A tryptophan on a β-strand stands out in the binding site of this target, a DUF600 domain-containing protein from Pseudoalteromonas. Other aromatic and aliphatic side chains lie nearby, among many acidic ones. The binder is a nanobody of 113 residues, numbered sequentially rather than by an antibody scheme. All structures and binding outcomes here come from computation, not measurement.

Target sequence: MNMYTTIDAIPQQLGQYLYQYIDQAWFEAELILEQTETTYDCWAYYFPMEAPLEQIDISVSDDIAALFKLLYDHGINSQPEQWQRVIFNIKPSGQFSINFEKDNDDDVDA

Starting nanobody: EVQLVESGGGVVQPGGSLRLSCVASRIILYYGLMAWYRQTPGNQRDWLATISLSGSARYADSVKGRFTVSRDNAKNTVYLQMNSLRPEDTALYYCRDNKGEYWGQGTLVTVSS

Structure prediction before any mutation:
Amino acid sequence: MNMYTTIDAIPQQLGQYLYQYIDQAWFEAELILEQTETTYDCWAYYFPMEAPLEQIDISVSDDIAALFKLLYDHGINSQPEQWQRVIFNIKPSGQFSINFEKDNDDDVDA
Amino acid sequence: EVQLVESGGGVVQPGGSLRLSCVASRIILYYGLMAWYRQTPGNQRDWLATISLSGSARYADSVKGRFTVSRDNAKNTVYLQMNSLRPEDTALYYCRDNKGEYWGQGTLVTVSS
Repeated sequence: MNMYTTIDAIPQQLGQYLYQYIDQAWFEAELILEQTETTYDCWAYYFPMEAPLEQIDISVSDDIAALFKLLYDHGINSQPEQWQRVIFNIKPSGQFSINFEKDNDDDVDA
Repeated sequence: EVQLVESGGGVVQPGGSLRLSCVASRIILYYGLMAWYRQTPGNQRDWLATISLSGSARYADSVKGRFTVSRDNAKNTVYLQMNSLRPEDTALYYCRDNKGEYWGQGTLVTVSS
């Protein structure tokens, strides 16, 4: 029996962290990782049920950021696109999505 | 520097459709909710819809079922698809970021019978 962390287990761990962090009724949370040339940034927020036009920041621990980075790196190794970010979205029901994004190569700069 | 630019407004008959666009700087789009509002003369701006970074949308009751908000993050653009337009939808339409720092100039929608 091999002890290992699988990519398939990462979404549940990310979700559990967000669930434990949020201490009021909410309808949606998002966790984002964005890759820069030299490092990456990771941040998160949720939308409270009582103030649905508001966005409340969630502190992202180093362990969670590293876990999300592992998921990101797996995604780019499977598709050699120049991805720039990954977005994890989750609802209280446990329904979640994971979306990789890249910027448009035709950015207006002239 | 221009931060938010709405477009797509115009004159349309009742029952018609329009699609509004909001082109915004990347920073505004990627730090949270984007929203659509509208304003008639002499009144405060009314909230219409919000959309999260991942595309989850919420709507005011007055437009639910008729308006659809969407976003294309690769193009830094948020859209408002307006269907089954009524004369009471005549207003100046604005997009706005979650921080409230930036308003666009607005785009005028006129629904005339």

## Round 1

Y31F+S54M changes two of the binder's loops. In CDR1, Tyr31 rests against target Trp43 and makes a backbone hydrogen bond to Gln55. In CDR2, Ser54 bonds to target Glu30 through both backbone and side chain, and touches Asn89. The pair is predicted to destabilize the complex. No reliable pose emerges; losing the serine hydroxyl is a plausible cause, but the two mutations cannot be separated.

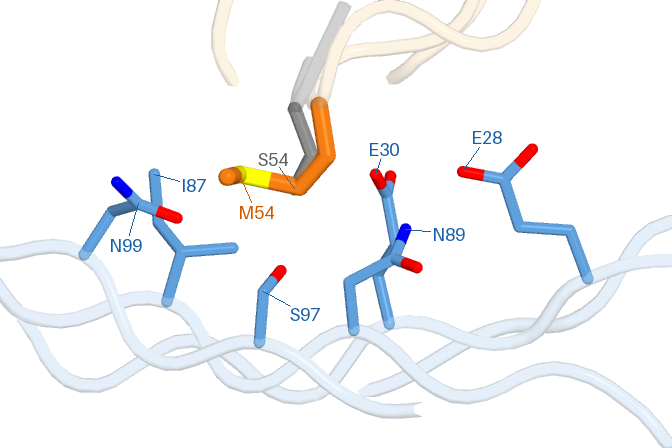
S54M near target Glu30, Ile87 and Asn89, with the old side chain gray, the new one orange and target residues blue. Each close-up shows one of several predicted models, with close polar atoms joined by dashes; a bond that most other predictions lack is treated as absent in the text.

## Round 2

Y30F+L33F+S54N again replaces the binder's Ser54. It also alters Tyr30, which hydrogen-bonds to target Arg85, and Leu33, which lies against target Phe47 and Leu53 with its backbone bonded to Gln55. The variant is far inferior by the score and cannot be placed with confidence. Added bulk at binder positions 33 and 54 may be hard to accommodate.

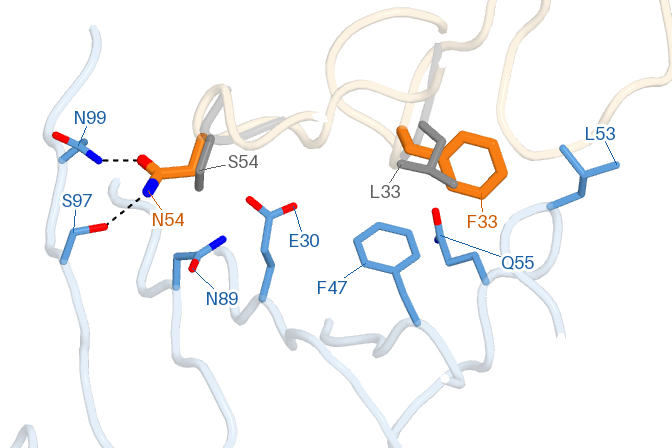
S54N and L33F with target Glu30, Phe47, Gln55 and Asn89.

## Round 3

Y31L+L33S+S52G shrinks the binder's Tyr31 and Leu33, along with Ser52, which hydrogen-bonds to target Glu28 and Glu30 and touches Phe47. A large destabilization is predicted. The binding geometry is uncertain, though giving up nonpolar surface and a hydrogen bond donor together could explain the loss.

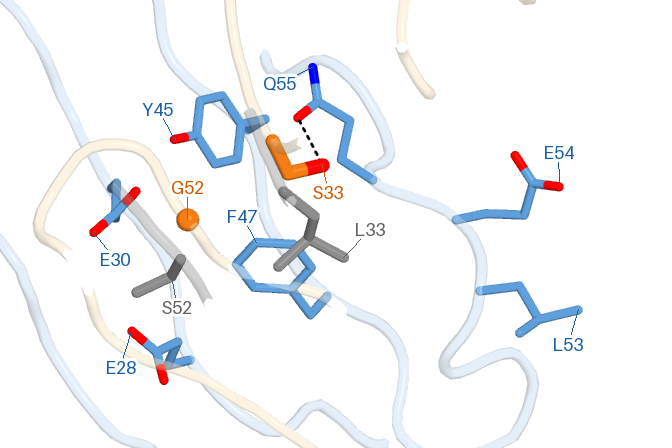
L33S and S52G with target Glu28, Glu30, Phe47 and Leu53.

## Round 4

Y30N+G32A+E101T removes the binder's tyrosine beside target Arg85. Binder Gly32 only grazes target Tyr45 and Gln55, and binder Glu101, in CDR3, has no lasting contact. By the score, the result is far inferior. With no dependable pose, the contacts offer no explanation.

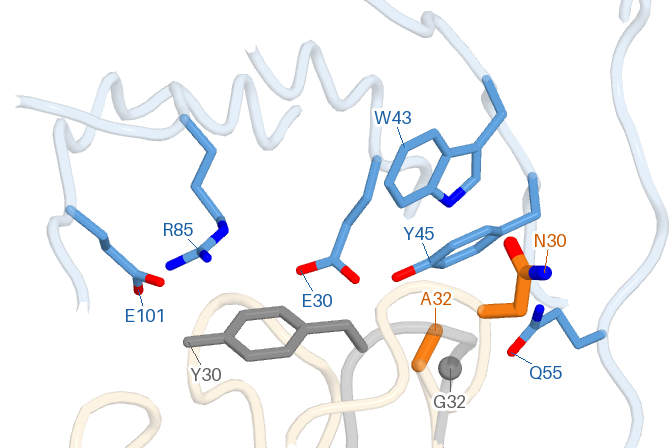
Y30N and G32A, laid onto the earlier pose, near target Trp43, Tyr45, Gln55 and Arg85.

## Round 5

Y30R alone replaces the binder ring that packs against and bonds to target Arg85. Predicted stability is essentially unchanged, and the starting design remains the running best. The arginine forms salt bridges with target Glu34 and Asp41, lies against Trp43 and bonds to it through the backbone. Binder Ser54 also gains a hydrogen bond to target Asn89. A positive charge suits this acidic patch, but the gains seem only to offset the lost tyrosine contacts.

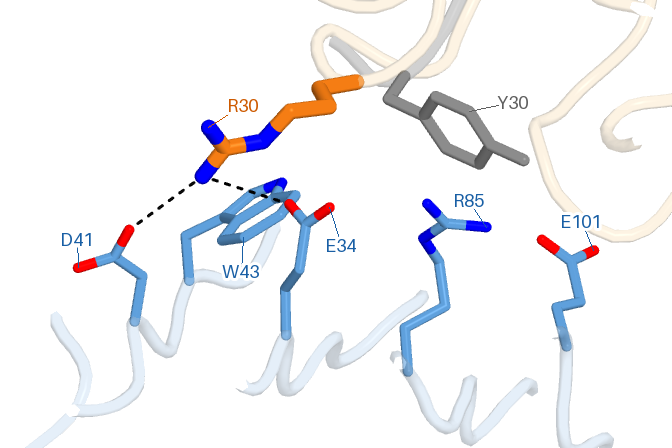
Y30R among target Glu34, Asp41, Trp43 and Arg85.

## Round 6

S52L+S54Y puts large side chains in place of the two binder serines that hydrogen-bond to target Glu30. This is predicted to destabilize the complex severely. No trustworthy pose is found, perhaps because the carboxylate loses two close partners and is crowded by their replacements.

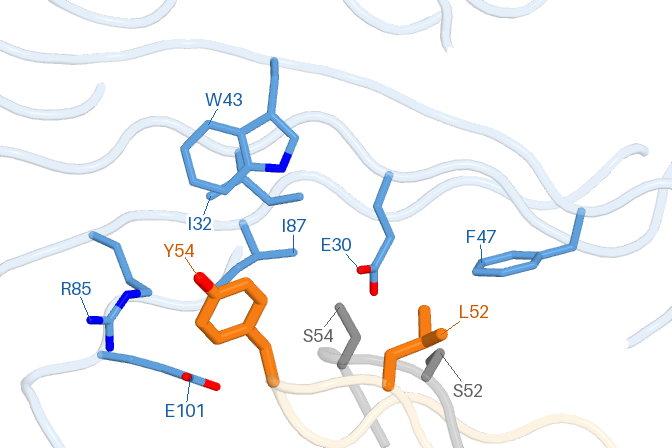
S54Y and S52L with target Glu30, Ile32, Phe47 and Ile87.

## Round 7

Y30R+Y31P+L33A rebuilds the binder's CDR1, where Tyr30 meets target Arg85, Tyr31 meets Trp43 and Gln55, and Leu33 meets Phe47, Leu53 and Gln55. The variant is far superior by the score and becomes the running best.

The pose shifts. Binder Arg30 pairs with target Asp41, and both it and Pro31 lean on Trp43, with which Pro31 makes a backbone hydrogen bond. Binder Ala33 keeps the Phe47 contact and the Gln55 bond. In CDR2, Leu53 gains a backbone bond to target Tyr45, and Ser54 now packs against Ile87 and bonds to Asn89 instead of packing on it, while Ser52 lets go of Glu28. A stiffer, slimmer CDR1 may let both loops seat better. Because Y30R alone was neutral, the gain probably needs one or both of the other mutations.

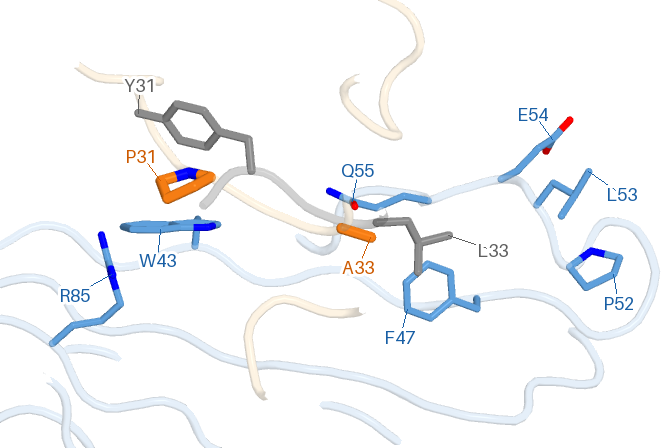
L33A and Y31P with target Trp43, Phe47, Leu53 and Gln55.

## Round 8

S52T adds a methyl group to a binder serine that now bonds only to target Glu30. The mutation is predicted to stabilize the complex and is carried forward. Threonine retains the hydrogen bond and packs against target Glu30 and Phe47, so it likely fills a small gap while preserving the polar partnership.

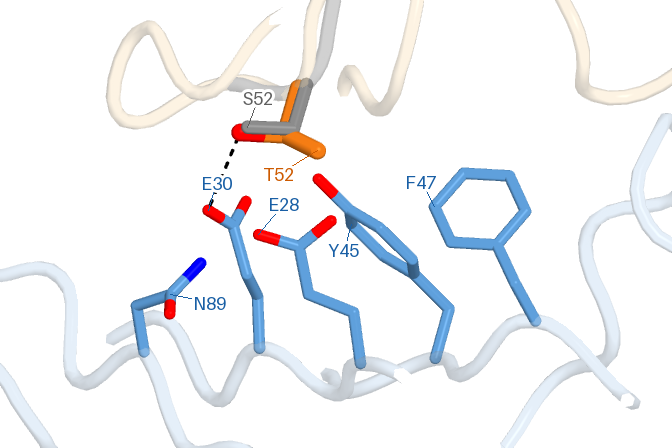
S52T beside target Glu28, Glu30 and Phe47.

## Round 9

N98V+E101D alters the binder's CDR3. Asn98 bonds to the backbone of target Leu53 and touches Gln55, while Glu101 still has no steady partner. The pair is superior by the score, and both mutations join the running best.

Binder Val98 packs against target Glu54 and Gln55. Binder Arg96 takes over the bond to target Leu53 and adds a salt bridge with Glu54, and binder Lys99 settles against Gln55. This fuller grip on the target loop probably explains the gain. Binder Asp101 makes no steady contact, although an indirect contribution is possible.

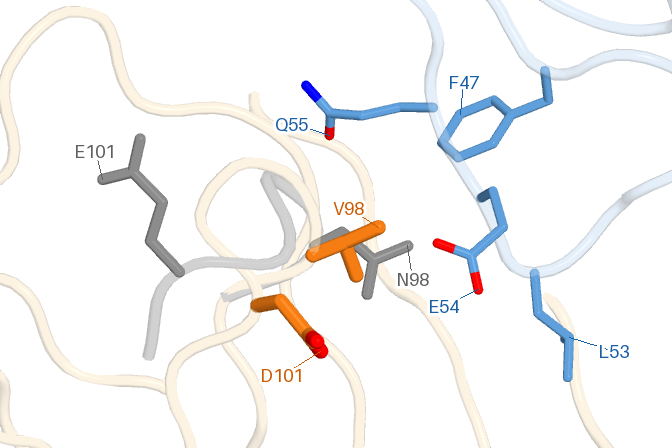
N98V and E101D with target Phe47, Leu53, Glu54 and Gln55.

## Round 10

P31M+T52V replaces the binder's proline on target Trp43 and its threonine on Glu30 and Phe47. The complex is predicted to be much less stable. Met31 leaves Trp43 for a backbone bond to target Gln55, and Val52 packs in place but cannot bond to Glu30. Binder Leu53 and Arg96 lose their bonds to target Tyr45 and Leu53, respectively, and a new salt bridge from binder Lys99 to target Asp57 does not compensate. Either loop rigidity or the hydroxyl could be what is missed.

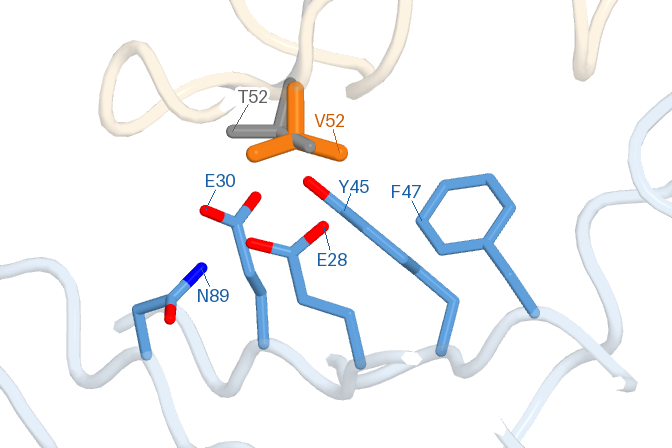
T52V beside target Glu28, Glu30, Tyr45 and Phe47.

## Round 11

R30A+R58F removes two binder arginines. Arg30 engages target Asp41 and Trp43, while Arg58 lies on Phe27 and bonds to the backbone of Pro52. The score marks this variant as far inferior, and its pose is unresolved. Shedding two positive charges is plausibly costly against such an acidic surface.

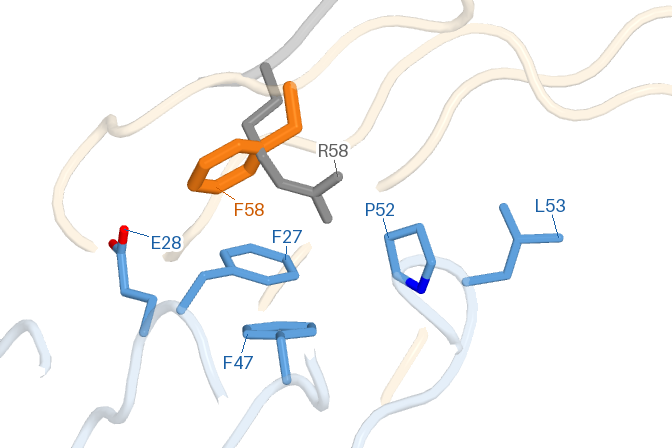
R58F near target Phe27, Phe47 and Pro52.

## Round 12

A33Q+S56Y enlarges the binder's Ala33, which meets target Phe47 and Gln55, and Ser56, which bonds to Glu28. Strong destabilization is predicted. Gln33 keeps the alanine's contacts, while Tyr56 trades the Glu28 bond for packing on target Glu28 and Asn89 and a bond to Ser97. Binder Pro31 loses its bond to target Trp43, and binder Thr50 leaves Phe47, suggesting that the extra bulk unseats neighboring residues.

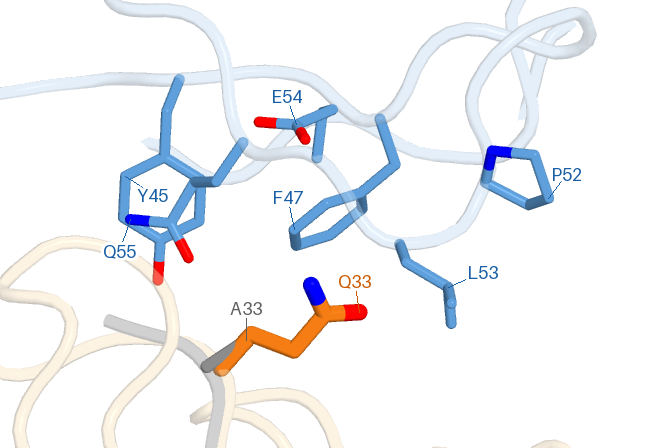
A33Q with target Tyr45, Phe47, Leu53 and Gln55.

## Round 13

L53T+S54Y+K99N changes the binder's Leu53, packed against target Ile32 and Ile87, its Ser54, bonded to Glu30 and Asn89, and its Lys99, resting on Gln55. The combination is far inferior by the score. Thr53 keeps the leucine's contacts and adds a bond to target Tyr45, and Asn99 stays on Gln55. Tyr54 reaches target Ser97 and Asn99 but gives up the side-chain bonds to Glu30 and Asn89. That loss is a likely contributor, though it is not isolated.

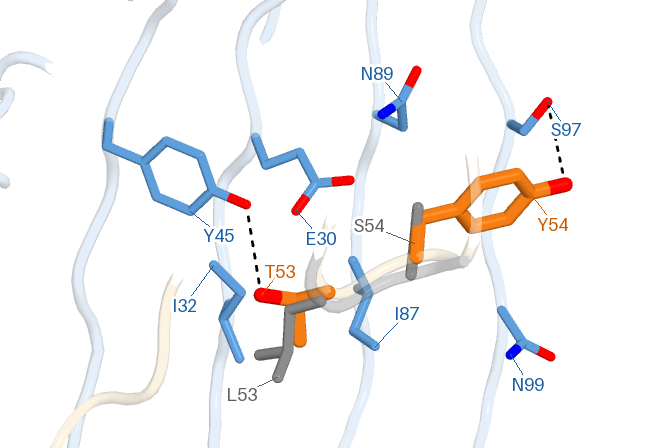
L53T and S54Y with target Glu30, Ile32, Tyr45, Ile87 and Asn89.

## Round 14

L53I swaps in an isomer at the binder position that packs on target Ile32 and Ile87 and makes backbone bonds to Glu30 and Tyr45. The score barely moves, so the running best keeps leucine. Isoleucine preserves these contacts and also packs on target Trp43 and Tyr45, while binder Asn73 stops packing on target Glu101. The patch appears to accept either aliphatic shape.

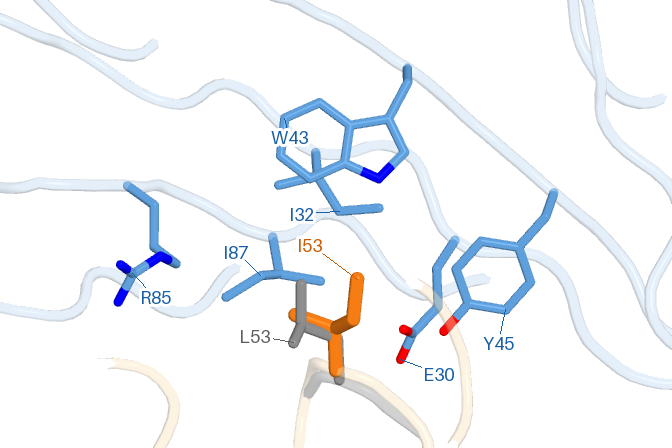
L53I among target Ile32, Trp43, Tyr45 and Ile87.

## Round 15

R30I+G32T+L53I combines that swap with changes to binder Arg30, the partner of target Asp41 and Trp43, and Gly32, which brushes Tyr45 and Gln55. The set is predicted to destabilize the complex. Ile30 touches Trp43 but has no salt bridge, and Thr32 finds no stable partner. Binder Pro31 and Ala33 lose their backbone bonds to the target. Since L53I alone was neutral, the disturbed CDR1 is the likelier cause.

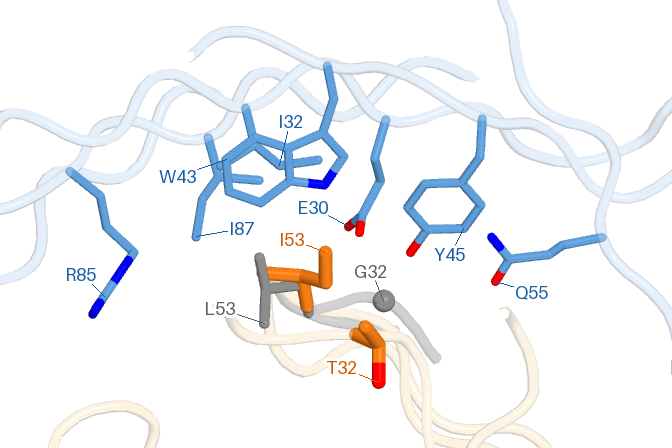
L53I and G32T with target Ile32, Trp43, Tyr45 and Gln55.

## Round 16

T52K+S56W replaces the binder hydroxyls that bond to target Glu30 and Glu28. The design proves far inferior by the score. The pose changes: Lys52 pairs with target Asp103, Trp56 has no persistent contact, and binder Ser54 loses target Ile87 and Asn89. These side chains are probably too large for the original arrangement.

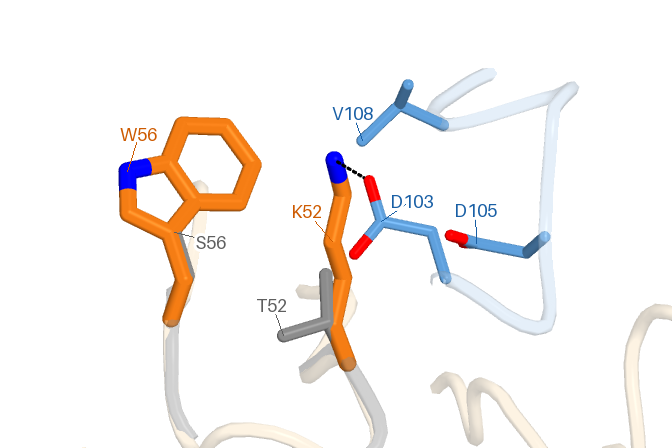
T52K and S56W near target Asp103, Asp105 and Val108, with the old binder laid onto the new pose.

## Round 17

S54D alone changes the binder serine that bonds to target Glu30 and Asn89 and touches Ile87. It is predicted to destabilize the complex greatly. Aspartate bonds to target Asn89 and Ser97 and keeps the backbone bond to Glu30, but puts a negative charge where a hydroxyl had served that carboxylate. Repulsion probably spreads the damage, as binder Leu53 loses its bond to target Tyr45 and binder Arg96 its salt bridge with Glu54.

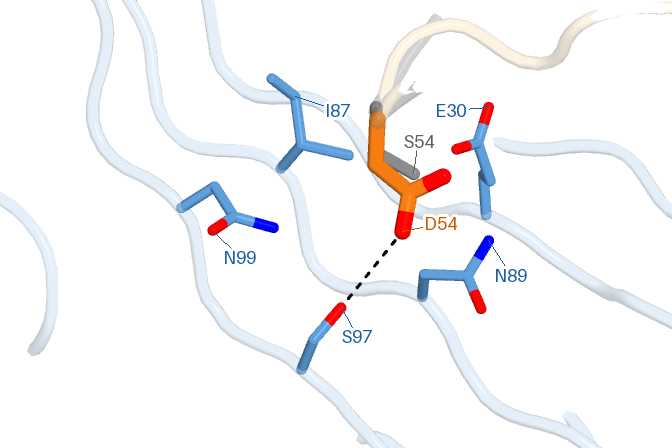
S54D beside target Glu30, Ile87, Asn89 and Ser97.

## The final design and the site

The overall best is the round 9 design, Y30R+Y31P+L33A+S52T+N98V+E101D. It is far superior to the start by the score, and its interface is modelled with confidence.

Final nanobody: EVQLVESGGGVVQPGGSLRLSCVASRIILRPGAMAWYRQTPGNQRDWLATITLSGSARYADSVKGRFTVSRDNAKNTVYLQMNSLRPEDTALYYCRDVKGDYWGQGTLVTVSS

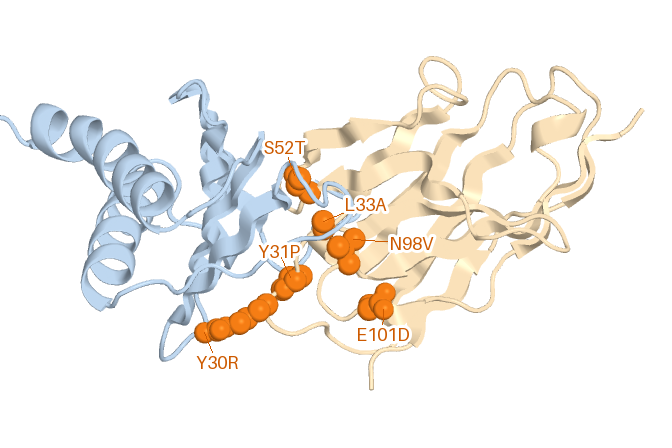
The final complex, with the target pale blue, the binder pale orange and side chains that differ from the start as orange spheres.

The predictions favor small hydroxyl side chains in the binder's CDR2: Thr52 and Ser54 around target Glu30, and Ser56 beside Glu28. Binder position 53 suits leucine or isoleucine, against target Ile32 and Ile87. In CDR1 they favor Arg30, Pro31 and Ala33 as a set, meeting target Asp41, Trp43, Phe47 and Gln55, with Gly32 retained. The target loop from Pro52 to Gln55 is best served by binder Arg58, Arg96, Val98 and Lys99, which combine positive charge with compact packing.

The clearest thing to avoid is an acid at binder position 54, next to target Glu30. Bulky residues at binder positions 33, 52, 54 and 56, and removal of the interface arginines, also fare poorly in the predictions, although these changes were tested only in combination.